The target is an FeS cluster biogenesis domain-containing protein from an Acidobacteriota bacterium.

Target sequence: MKIDLTPDAAEHLKRDLDGRILRIAFTTGCGGSGYRLASASEPLDGDRVIELDGVRVALDEMAASRLDGAVIIYDAEEDGYSLDHPDAVEAAWCG

Starting antibody Fv, with heavy and light chains each numbered sequentially: VH: EVQLVQSGAEVKKPGSSVKVSCKASGGTFSRSAISWVRQAPGQGLEWMGGILGLNGATNYAQKFQGRVTITADESTSTAYMELSSLRSEDTAVYYCARGPHPSYYKPEIKVSWGQGTLVTVSS VL: NFMLTQPHSVSESPGKTVTISCTRSSGSIDPDNLYWYQQRPGSAPTTVIYRDGRRPSGVPDRFSGSIDSSSNSASLTISGLKTEDEADYYCQSVDYSTGYVVFGGGTKLTVL

In silico complex, binder last:
């Protein structure tokens, strides 16, 4: 499983996470299934943890198996972060 | 900064339907999660349901399932909430609220709220 | 499904500190998904606290949020109370088993 992080995403994430991890999960509740990105203090049991340019990223098993070749990008318009990957379009309403 | 502008107040008869619009300006509509929340006079906030801007995925509170339909028109950055079979207890201010899309990580969250739409149901 | 329970009303004098509680009825309270809104009379709500006590830009640092896992509750604390803080306050979380947004019943803060 190989995931990359753009240079501008790395720069912004280091500041924004302030030592926390970026957690990527594939959720199956909430009336559907899809990816969810959030910060977390610690990974969960079973997460795959990788370090990218000083940023720690945790993926649950489902996300890790599906997101090979994904790139974490910074969206300056929204001041936020998303995944660039064909499978990352899946989303479900989760609050 | 995202601003949400809702359609104007409505007076409706029992048994009819109402459709409230919520136009977003600023930000990116496809990266939005829009909730509909109502507040009866003197009462608290009650979540009705929501829609994702990107793929139109919806979810509805069980209380409103079957009576509420939430839609969006991405080309106009507008979400809609339609509530059918209106009763007097549906008299409330209806709010739309924009929060972060779950597929996006945002370090700061500021939920933006529309100005509210008063819907009065009376015979 | 769970409920969030808040006191119906609280009051305190200007310059003092008030704490508003928000107790989750079942399942563990989630610090990464706990929000506080302020609603002044006649106005839409505005966000004062998100996630584990963070403030949006423009919210004064006299507003703070905390979680107490042992009592399964969250607290909004407002120090240096001002008359403009008189409002209704709501906590909010999400039930991830359904995707439903859950609001507390609301607390009316009176500044005497």
């Amino acid at each position: 499983m190989k995931i990359d992080l753009t240079p501008d995403a790395a720069e912004h994430l280091k500041r924004d996470l302030d030592g926390r991890i970026l957690r990527i999960a594939f959720t199956t509740g909430c009336g559907g299934s899809g990816y969810r990105l959030a910060s977390a203090s610690e990974p969960l049991d079973g997460d795959r943890v990788i370090e990218l340019d000083g940023v720690r990223v945790a993926l649950d098993e489902m996300a890790a198996s599906r997101l090979d070749g994904a790139v974490i990008i910074y969206d300056a318009e929204e001041d936020g972060y998303s995944l660039d990957h064909p499978d990352a379009v899946e989303a479900a309403w989760c609050g | 900064e995202v601003q949400l502008v809702q359609s104007g107040a409505e007076v409706k008869k029992p048994g009819s339907s109402v459709k409230v619009s919520c136009k977003a300006s600023g930000g990116t509509f496809s990266r939005s999660a829009i909730s509909w929340v109502r507040q009866a006079p003197g009462q608290g906030l009650e979540w009705m349901g929501g829609i994702l801007g990107l793929n139109g995925a919806t979810n509805y509170a069980q209380k409103f399932q079957g009576r509420v339909t939430i839609t969006a028109d991405e080309s106009t950055s507008t979400a809609y909430m339609e509530l059918s079979s209106l009763r007097s207890e549906d008299t409330a201010v209806y709010y739309c609220a924009r929060g972060p899309h779950p597929s996006y990580y945002k370090p700061e969250i500021k939920v933006s709220w529309g100005q509210g739409t008063l819907v009065t149901v009376s015979s | 499904n769970f409920m969030l329970t808040q006191p119906h009303s609280v009051s305190e004098s200007p310059g003092k500190t008030v704490t508003i509680s928000c107790t989750r009825s079942s399942g563990s309270i989630d610090p990464d998904n706990l929000y506080w809104y302020q609603q002044r009379p006649g106005s839409a709500p505005t966000t004062v606290i998100y996630r584990d006590g963070r403030r949006p830009s423009g919210v004064p640092d006299r507003f703070s949020g905390s979680i107490d896992s042992s009592s399964n509750s969250a607290s909004l604390t407002i120090s240096g109370l001002k008359t403009e803080d008189e409002a209704d306050y709501y906590c909010q979380s999400v039930d991830y088993s359904t995707g439903y947004v859950v609001f507390g019943g609301g607390t009316k803060l009176t500044v005497l």

Every verdict on binding here comes from a predicted interface, so structures and outcomes alike are computed rather than measured.

## Heavy P100I/light Y96F

Heavy P100 in CDR-H3 makes no consistent contact with the target. Light Y96 in CDR-L3 hydrogen-bonds to target R36 and rests against both R36 and C94. What happens when they become isoleucine and phenylalanine?

Prediction: The variant is expected to be a stronger binder than the start, and it becomes the running best. Light F96 gives up target R36, keeps C94, and gains packing and a backbone hydrogen bond with C30. Heavy I100 only grazes target E78. The new hold on C30 may help, but neither substitution can be credited alone.

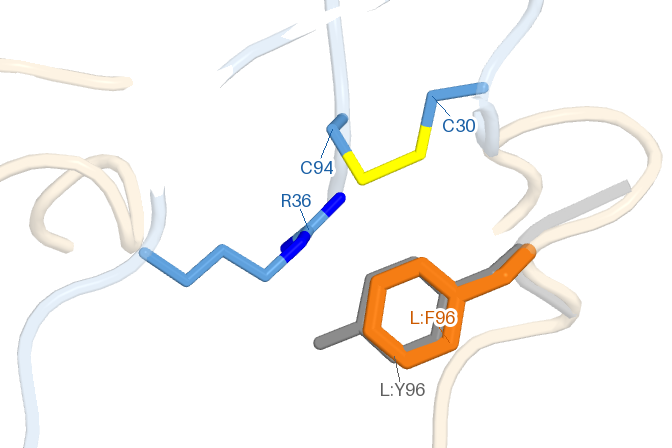
Light Y96F near target C30, R36 and C94, with the old binder laid onto the new pose, the old side chain gray, the new one orange and target residues blue. In every panel, a dashed line is a polar contact in that particular model; the description keeps to bonds found in a majority of the models.

## Light G99R

Light G99 in CDR-L3 uses its backbone to hydrogen-bond with W93 and G95, at the target's C-terminus. How does arginine fare here?

Prediction: Computed binding is far weaker, so glycine stays. Light R99 lies against target G31 and makes neither hydrogen bond. The loop probably needs glycine's small size or flexibility to bring its backbone up to the target's tail.

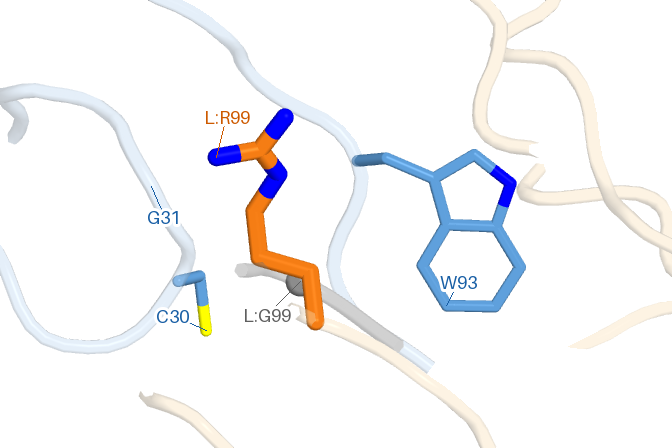
Light G99R with target C30, G31 and W93.

## Heavy S35I

Heavy S35 in CDR-H1 has only glancing contact with target W93. What does a larger, hydrophobic isoleucine do beside that ring?

Prediction: The variant underperforms the running best in silico. Heavy I35 does pack against target W93, but heavy L54, N55 and S103 lose contacts with target E90. A branched side chain may shift the target's tail at a cost greater than the added packing repays.

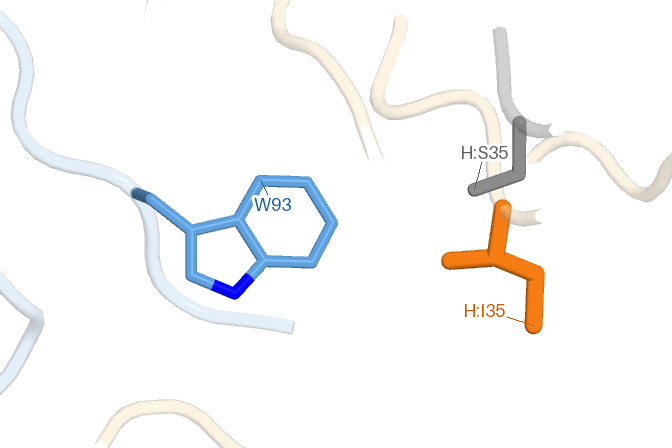
Heavy S35I beside target W93.

## Heavy R31N/light F96L

Heavy R31 in CDR-H1 forms a salt bridge with target D75 and a hydrogen bond with S82. Light F96 touches target C30 and C94 and bonds to the C30 backbone. What comes of making both side chains smaller?

Prediction: Modelled affinity increases, and both substitutions join the running best. Heavy N31 hydrogen-bonds to target D75, while light L96 keeps both interactions with target C30 and lets go of C94. Heavy L54 and N55 also switch from target E90 to V89, giving the leucine a hydrophobic partner. The tail may sit better this way, though the effects of the two substitutions cannot be separated.

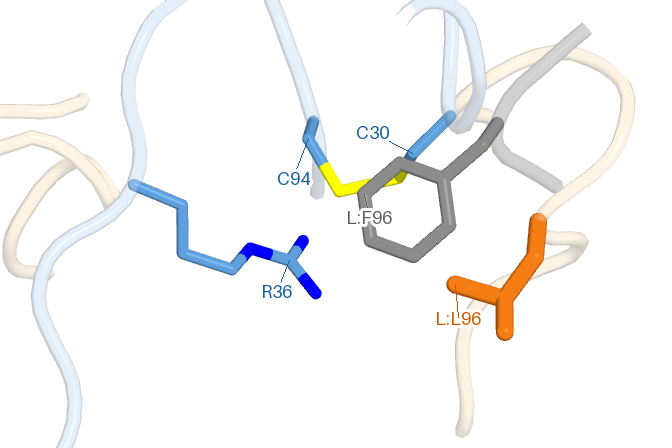
Light F96L with target C30, R36 and C94.

## Heavy I34T

Heavy I34 in CDR-H1 scarcely reaches target W93. Does a smaller, more polar threonine make a difference?

Prediction: The variant is predicted to bind far more weakly and is set aside. Heavy T34 has equally little contact, yet heavy T28 loses its hydrogen bond to target D75, and heavy L54 and N55 release target V89. Position 34 usually points into the antibody's core, so isoleucine may support the loops that do the touching.

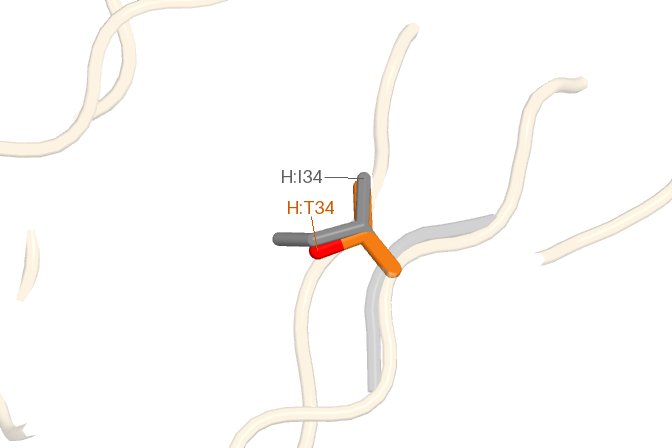
Heavy I34T, with the old binder laid onto the new pose and no target residue close enough to draw.

## Heavy Y104K

Heavy Y104 in CDR-H3 hydrogen-bonds to target D75 and lies across E78, G80, Y81 and S82. How does lysine suit this partly acidic patch?

Prediction: Computed affinity decreases sharply, and tyrosine is retained. Of those contacts, heavy K104 keeps only target S82, and it forms no salt bridge with either acid. A flexible chain apparently cannot cover the surface that a broad ring does, even with a complementary charge.

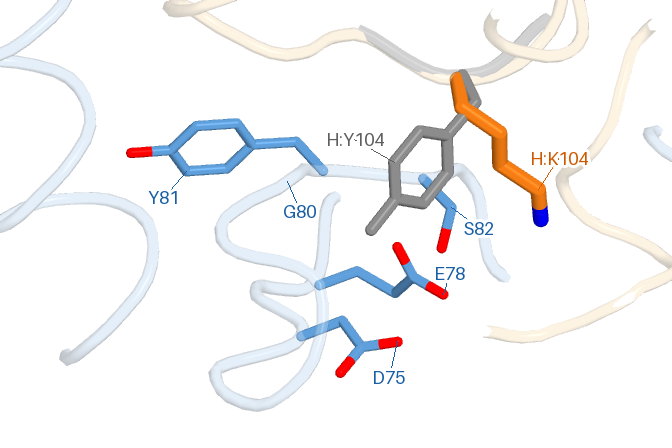
Heavy Y104K with target D75, E78, G80, Y81 and S82.

## Heavy S103W/light T98L

Heavy S103 in CDR-H3 brushes target Y35, R36 and L37, while light T98 in CDR-L3 skims target C30 and G31. What follows when both become bulky and hydrophobic?

Prediction: This is expected to be a weaker binder, so the running best stands. Heavy W103 spreads over target T27, G31 through R36, V89 and A91, and hydrogen-bonds to the G31 backbone. Light L98 finds no lasting contact. Meanwhile, heavy P102 loses its backbone hydrogen bond with target L37. Tryptophan may gain its surface by displacing the loop, although the light substitution could also contribute.

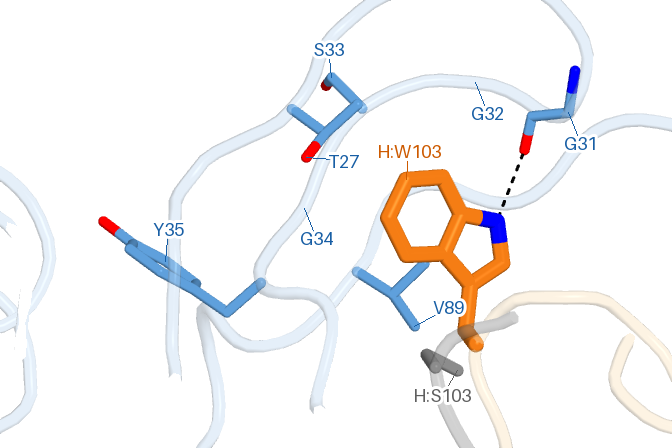
Heavy S103W with target T27, G31 through Y35, and V89.

## Light L96K

Light L96 sits against target C30, and their backbones share a hydrogen bond. What is the effect of a positive charge here?

Prediction: Modelled binding is weaker, and leucine stays. Light K96 preserves the backbone bond but loses the packing, and its charge lands near target R36. Repulsion and the missing hydrophobic contact are both plausible costs.

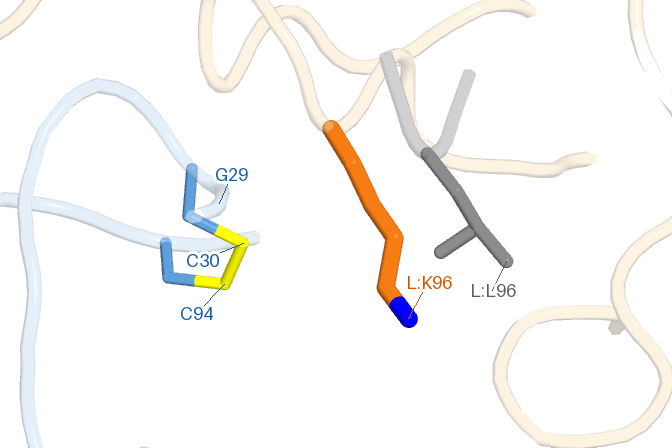
Light L96K with target G29, C30 and C94.

## Heavy L54I/Y105W

Heavy L54 in CDR-H2 touches target V89. Heavy Y105 in CDR-H3 nestles among target L13, L17, L22, L37, A38, S39 and Y81, pairing its backbone with that of Y81. How do a leucine isomer and a larger ring compare?

Prediction: Computed affinity is essentially unchanged, and neither substitution is kept. Heavy W105 retains the tyrosine's contacts and adds target D16, while heavy I54 and N55 disengage from target V89. The pocket seems to accept a larger aromatic, though a gain at one site could mask a loss at the other.

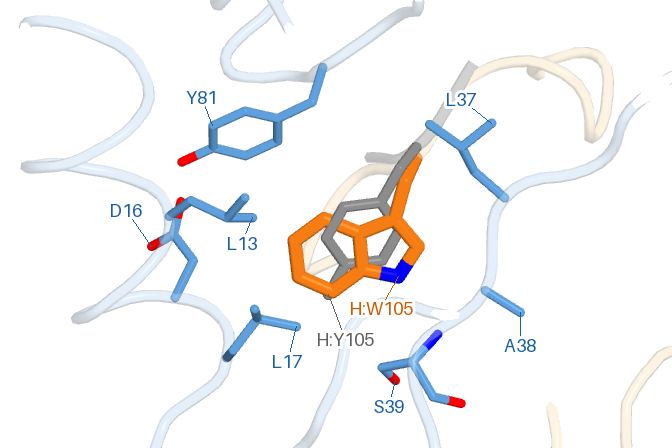
Heavy Y105W among target L13, D16, L17, L37, A38, S39 and Y81.

## Heavy S35V

Heavy S35 remains at the fringe of target W93. How does valine, one carbon smaller than isoleucine, behave there?

Prediction: It underperforms the running best in silico by a wide margin. Heavy V35 meets target W93, but heavy L52 loses target A91, and heavy L54 and N55 lose target V89. Size alone cannot explain this, since isoleucine cost less, albeit in an earlier background. Both residues branch near the backbone and lack serine's hydroxyl, and either feature may matter.

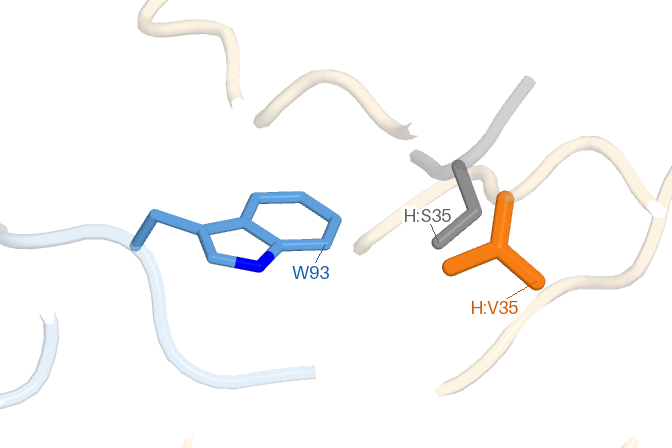
Heavy S35V beside target W93.

## Heavy S35V/G50V

Like heavy S35, heavy G50 in CDR-H2 makes only faint contact with target W93. What if both become valine?

Prediction: The pair is predicted to bind much more weakly than the running best and is dropped. Both valines and light V101 now press on target W93, but the heavy framework residue W47 loses its contact with that ring. Heavy N55 also loses its bonds to target V89 and A91. Filling this space probably nudges the tryptophan out of its seat.

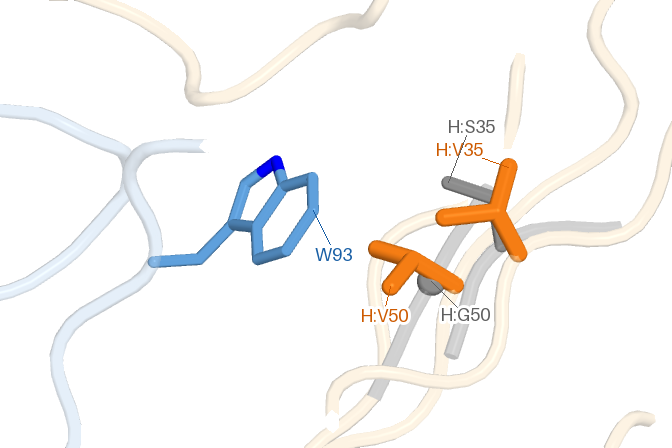
Heavy S35V/G50V around target W93.

## Heavy L52I

Heavy L52 in CDR-H2 lies along target A91, A92 and W93. Does moving the side chain's branch point matter?

Prediction: The variant is predicted to bind more tightly and becomes the running best. Heavy I52 keeps target A91 and W93 but not A92, and heavy K106 loses its salt bridge with target E78. These contacts do not explain the gain. One possibility is that the more constrained isoleucine steadies its loop against the tail.

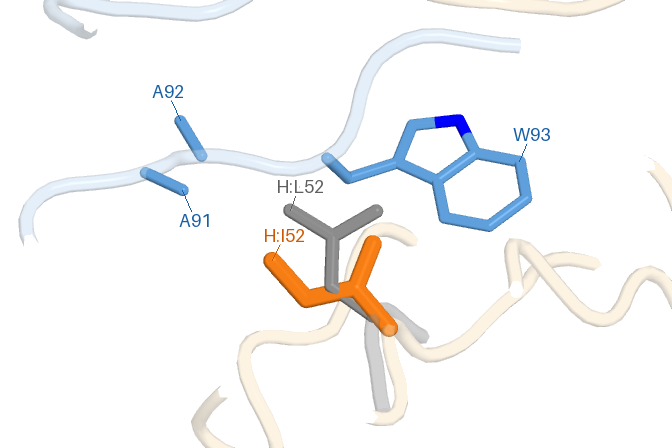
Heavy L52I with target A91, A92 and W93.

## Heavy Y104M/Y105F

Heavy Y104 covers target D75, E78 and G80 through S82, with a hydrogen bond to D75. Heavy Y105 fills the target's leucine-lined pocket. What happens with two nonpolar replacements?

Prediction: Modelled affinity decreases, so both tyrosines remain. Heavy F105 reproduces the pocket contacts, whereas heavy M104 loses the hydrogen bond to target D75 and the contact with S82. Position 104 is the likelier source of the cost, consistent with the lysine result, but this pair does not isolate it.

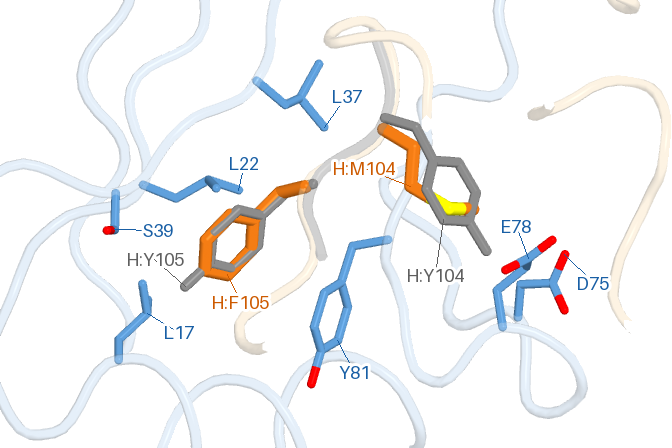
Heavy Y104M/Y105F with target L17, L22, L37, S39, D75, E78 and Y81.

## Light L96Y

Light L96 holds target C30 through packing and a backbone hydrogen bond. How does the starting tyrosine compare in the current background?

Prediction: Computed binding is about the same, and the running best keeps leucine. Light Y96 maintains both interactions with target C30 and also reaches G29. Since lysine kept only the backbone bond, the position seems to need an uncharged side chain that packs, with some freedom of shape. This also cautions against crediting position 96 for the earlier paired gains.

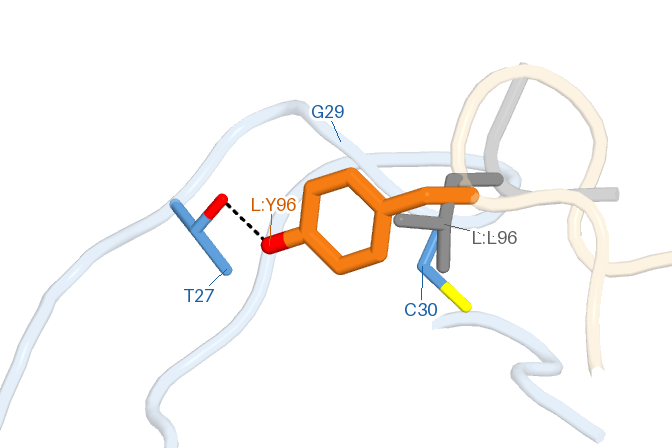
Light L96Y with target T27, G29 and C30.

## Heavy P102S/S103F

In CDR-H3, heavy P102 leans on target R36 and C94 and shares a backbone hydrogen bond with L37. Heavy S103 only skirts target Y35 through L37. What does a more flexible residue followed by an aromatic one do?

Prediction: The variant is expected to be a weaker binder and is not carried forward. Heavy S102 keeps target R36 and L37, loses C94 and bonds to the Y35 backbone. Heavy F103 contacts target Y35, L37, L83 and A88. Elsewhere, heavy G27, T28 and H101 lose hydrogen bonds to target E77, D75 and A92, respectively. Lost proline rigidity, added bulk or both may disturb the wider fit.

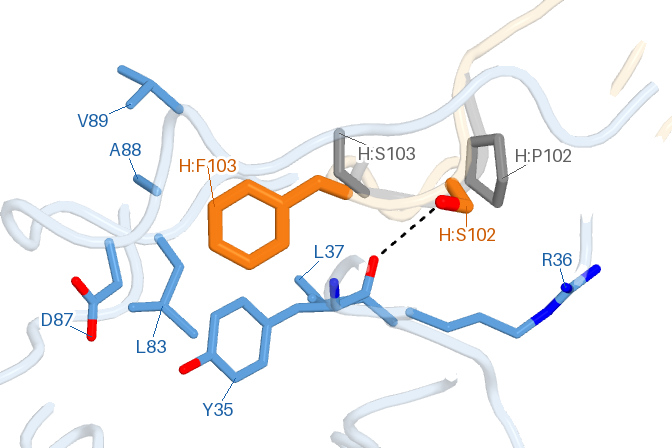
Heavy P102S/S103F with target Y35, R36, L37, L83, D87, A88 and V89.

## Heavy N55L/R98E

Heavy N55 in CDR-H2 hydrogen-bonds to the backbone of target V89 and A91, and heavy R98 in CDR-H3 forms a salt bridge with target E78. What results from making the first hydrophobic and the second acidic?

Prediction: Modelled binding is far weaker, and the running best is unchanged. The variant cannot be placed reliably on the target, so its contacts are unknown. Leucine has no side-chain hydrogen-bonding group, and glutamate would likely repel target E78, so either substitution could be responsible.

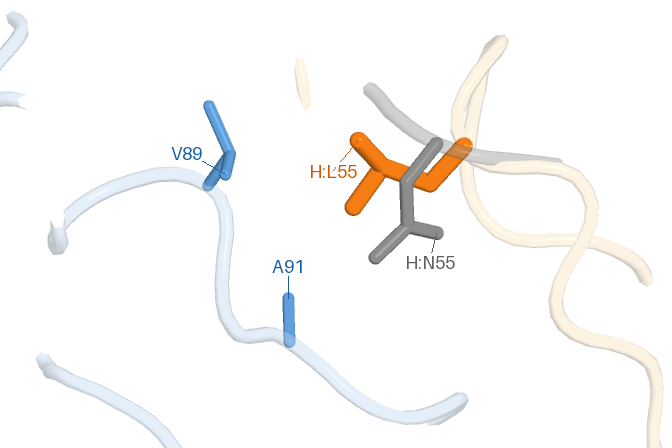
Heavy N55L near target V89 and A91, with the variant laid onto the earlier design's pose.

## What this target wants

The best design overall carries heavy R31N/L52I/P100I and light Y96L. It is predicted to bind far more tightly than the start, and its interface is modelled with confidence.

Final sequence: VH: EVQLVQSGAEVKKPGSSVKVSCKASGGTFSNSAISWVRQAPGQGLEWMGGIIGLNGATNYAQKFQGRVTITADESTSTAYMELSSLRSEDTAVYYCARGIHPSYYKPEIKVSWGQGTLVTVSS VL: NFMLTQPHSVSESPGKTVTISCTRSSGSIDPDNLYWYQQRPGSAPTTVIYRDGRRPSGVPDRFSGSIDSSSNSASLTISGLKTEDEADYYCQSVDLSTGYVVFGGGTKLTVL

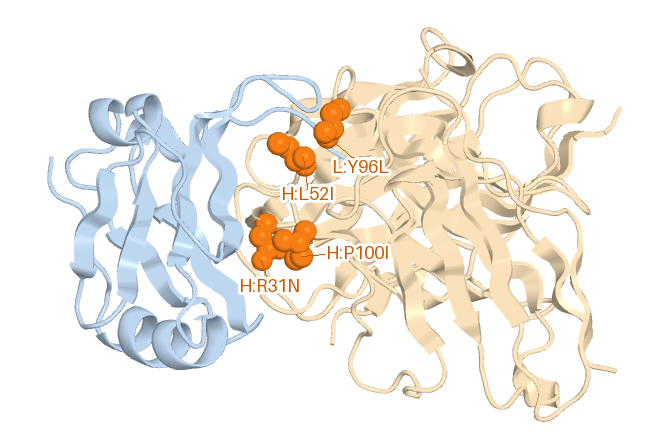
The whole final complex, with the target pale blue, the binder pale orange and side chains that differ from the start as orange spheres.

In CDR-H3, the predictions favor an aromatic residue at heavy 105 for the pocket lined by target L13, L17, L22, L37 and Y81, and tyrosine at heavy 104 to combine broad packing with a hydrogen bond to target D75. Heavy P102 pairs with the backbone of target L37, while heavy R98 offers a positive charge to target E78.

Along the target's tail, they favor hydrophobic packing around W93 from heavy A33, W47 and I52, with hydrogen bonds from heavy N55 and light G99. Isoleucine is preferred over leucine at heavy 52, and over threonine at heavy 34. At light 96, either leucine or tyrosine suits target C30.

The predictions disfavor branched hydrophobic residues at heavy 35, lysine at heavy 104 or light 96, and arginine at light 99. Variants with a large aromatic at heavy 103 or valine at heavy 50 also fall behind, though these appear only in pairs. Against this target, added contact tends not to pay in silico when it displaces existing hydrogen bonds.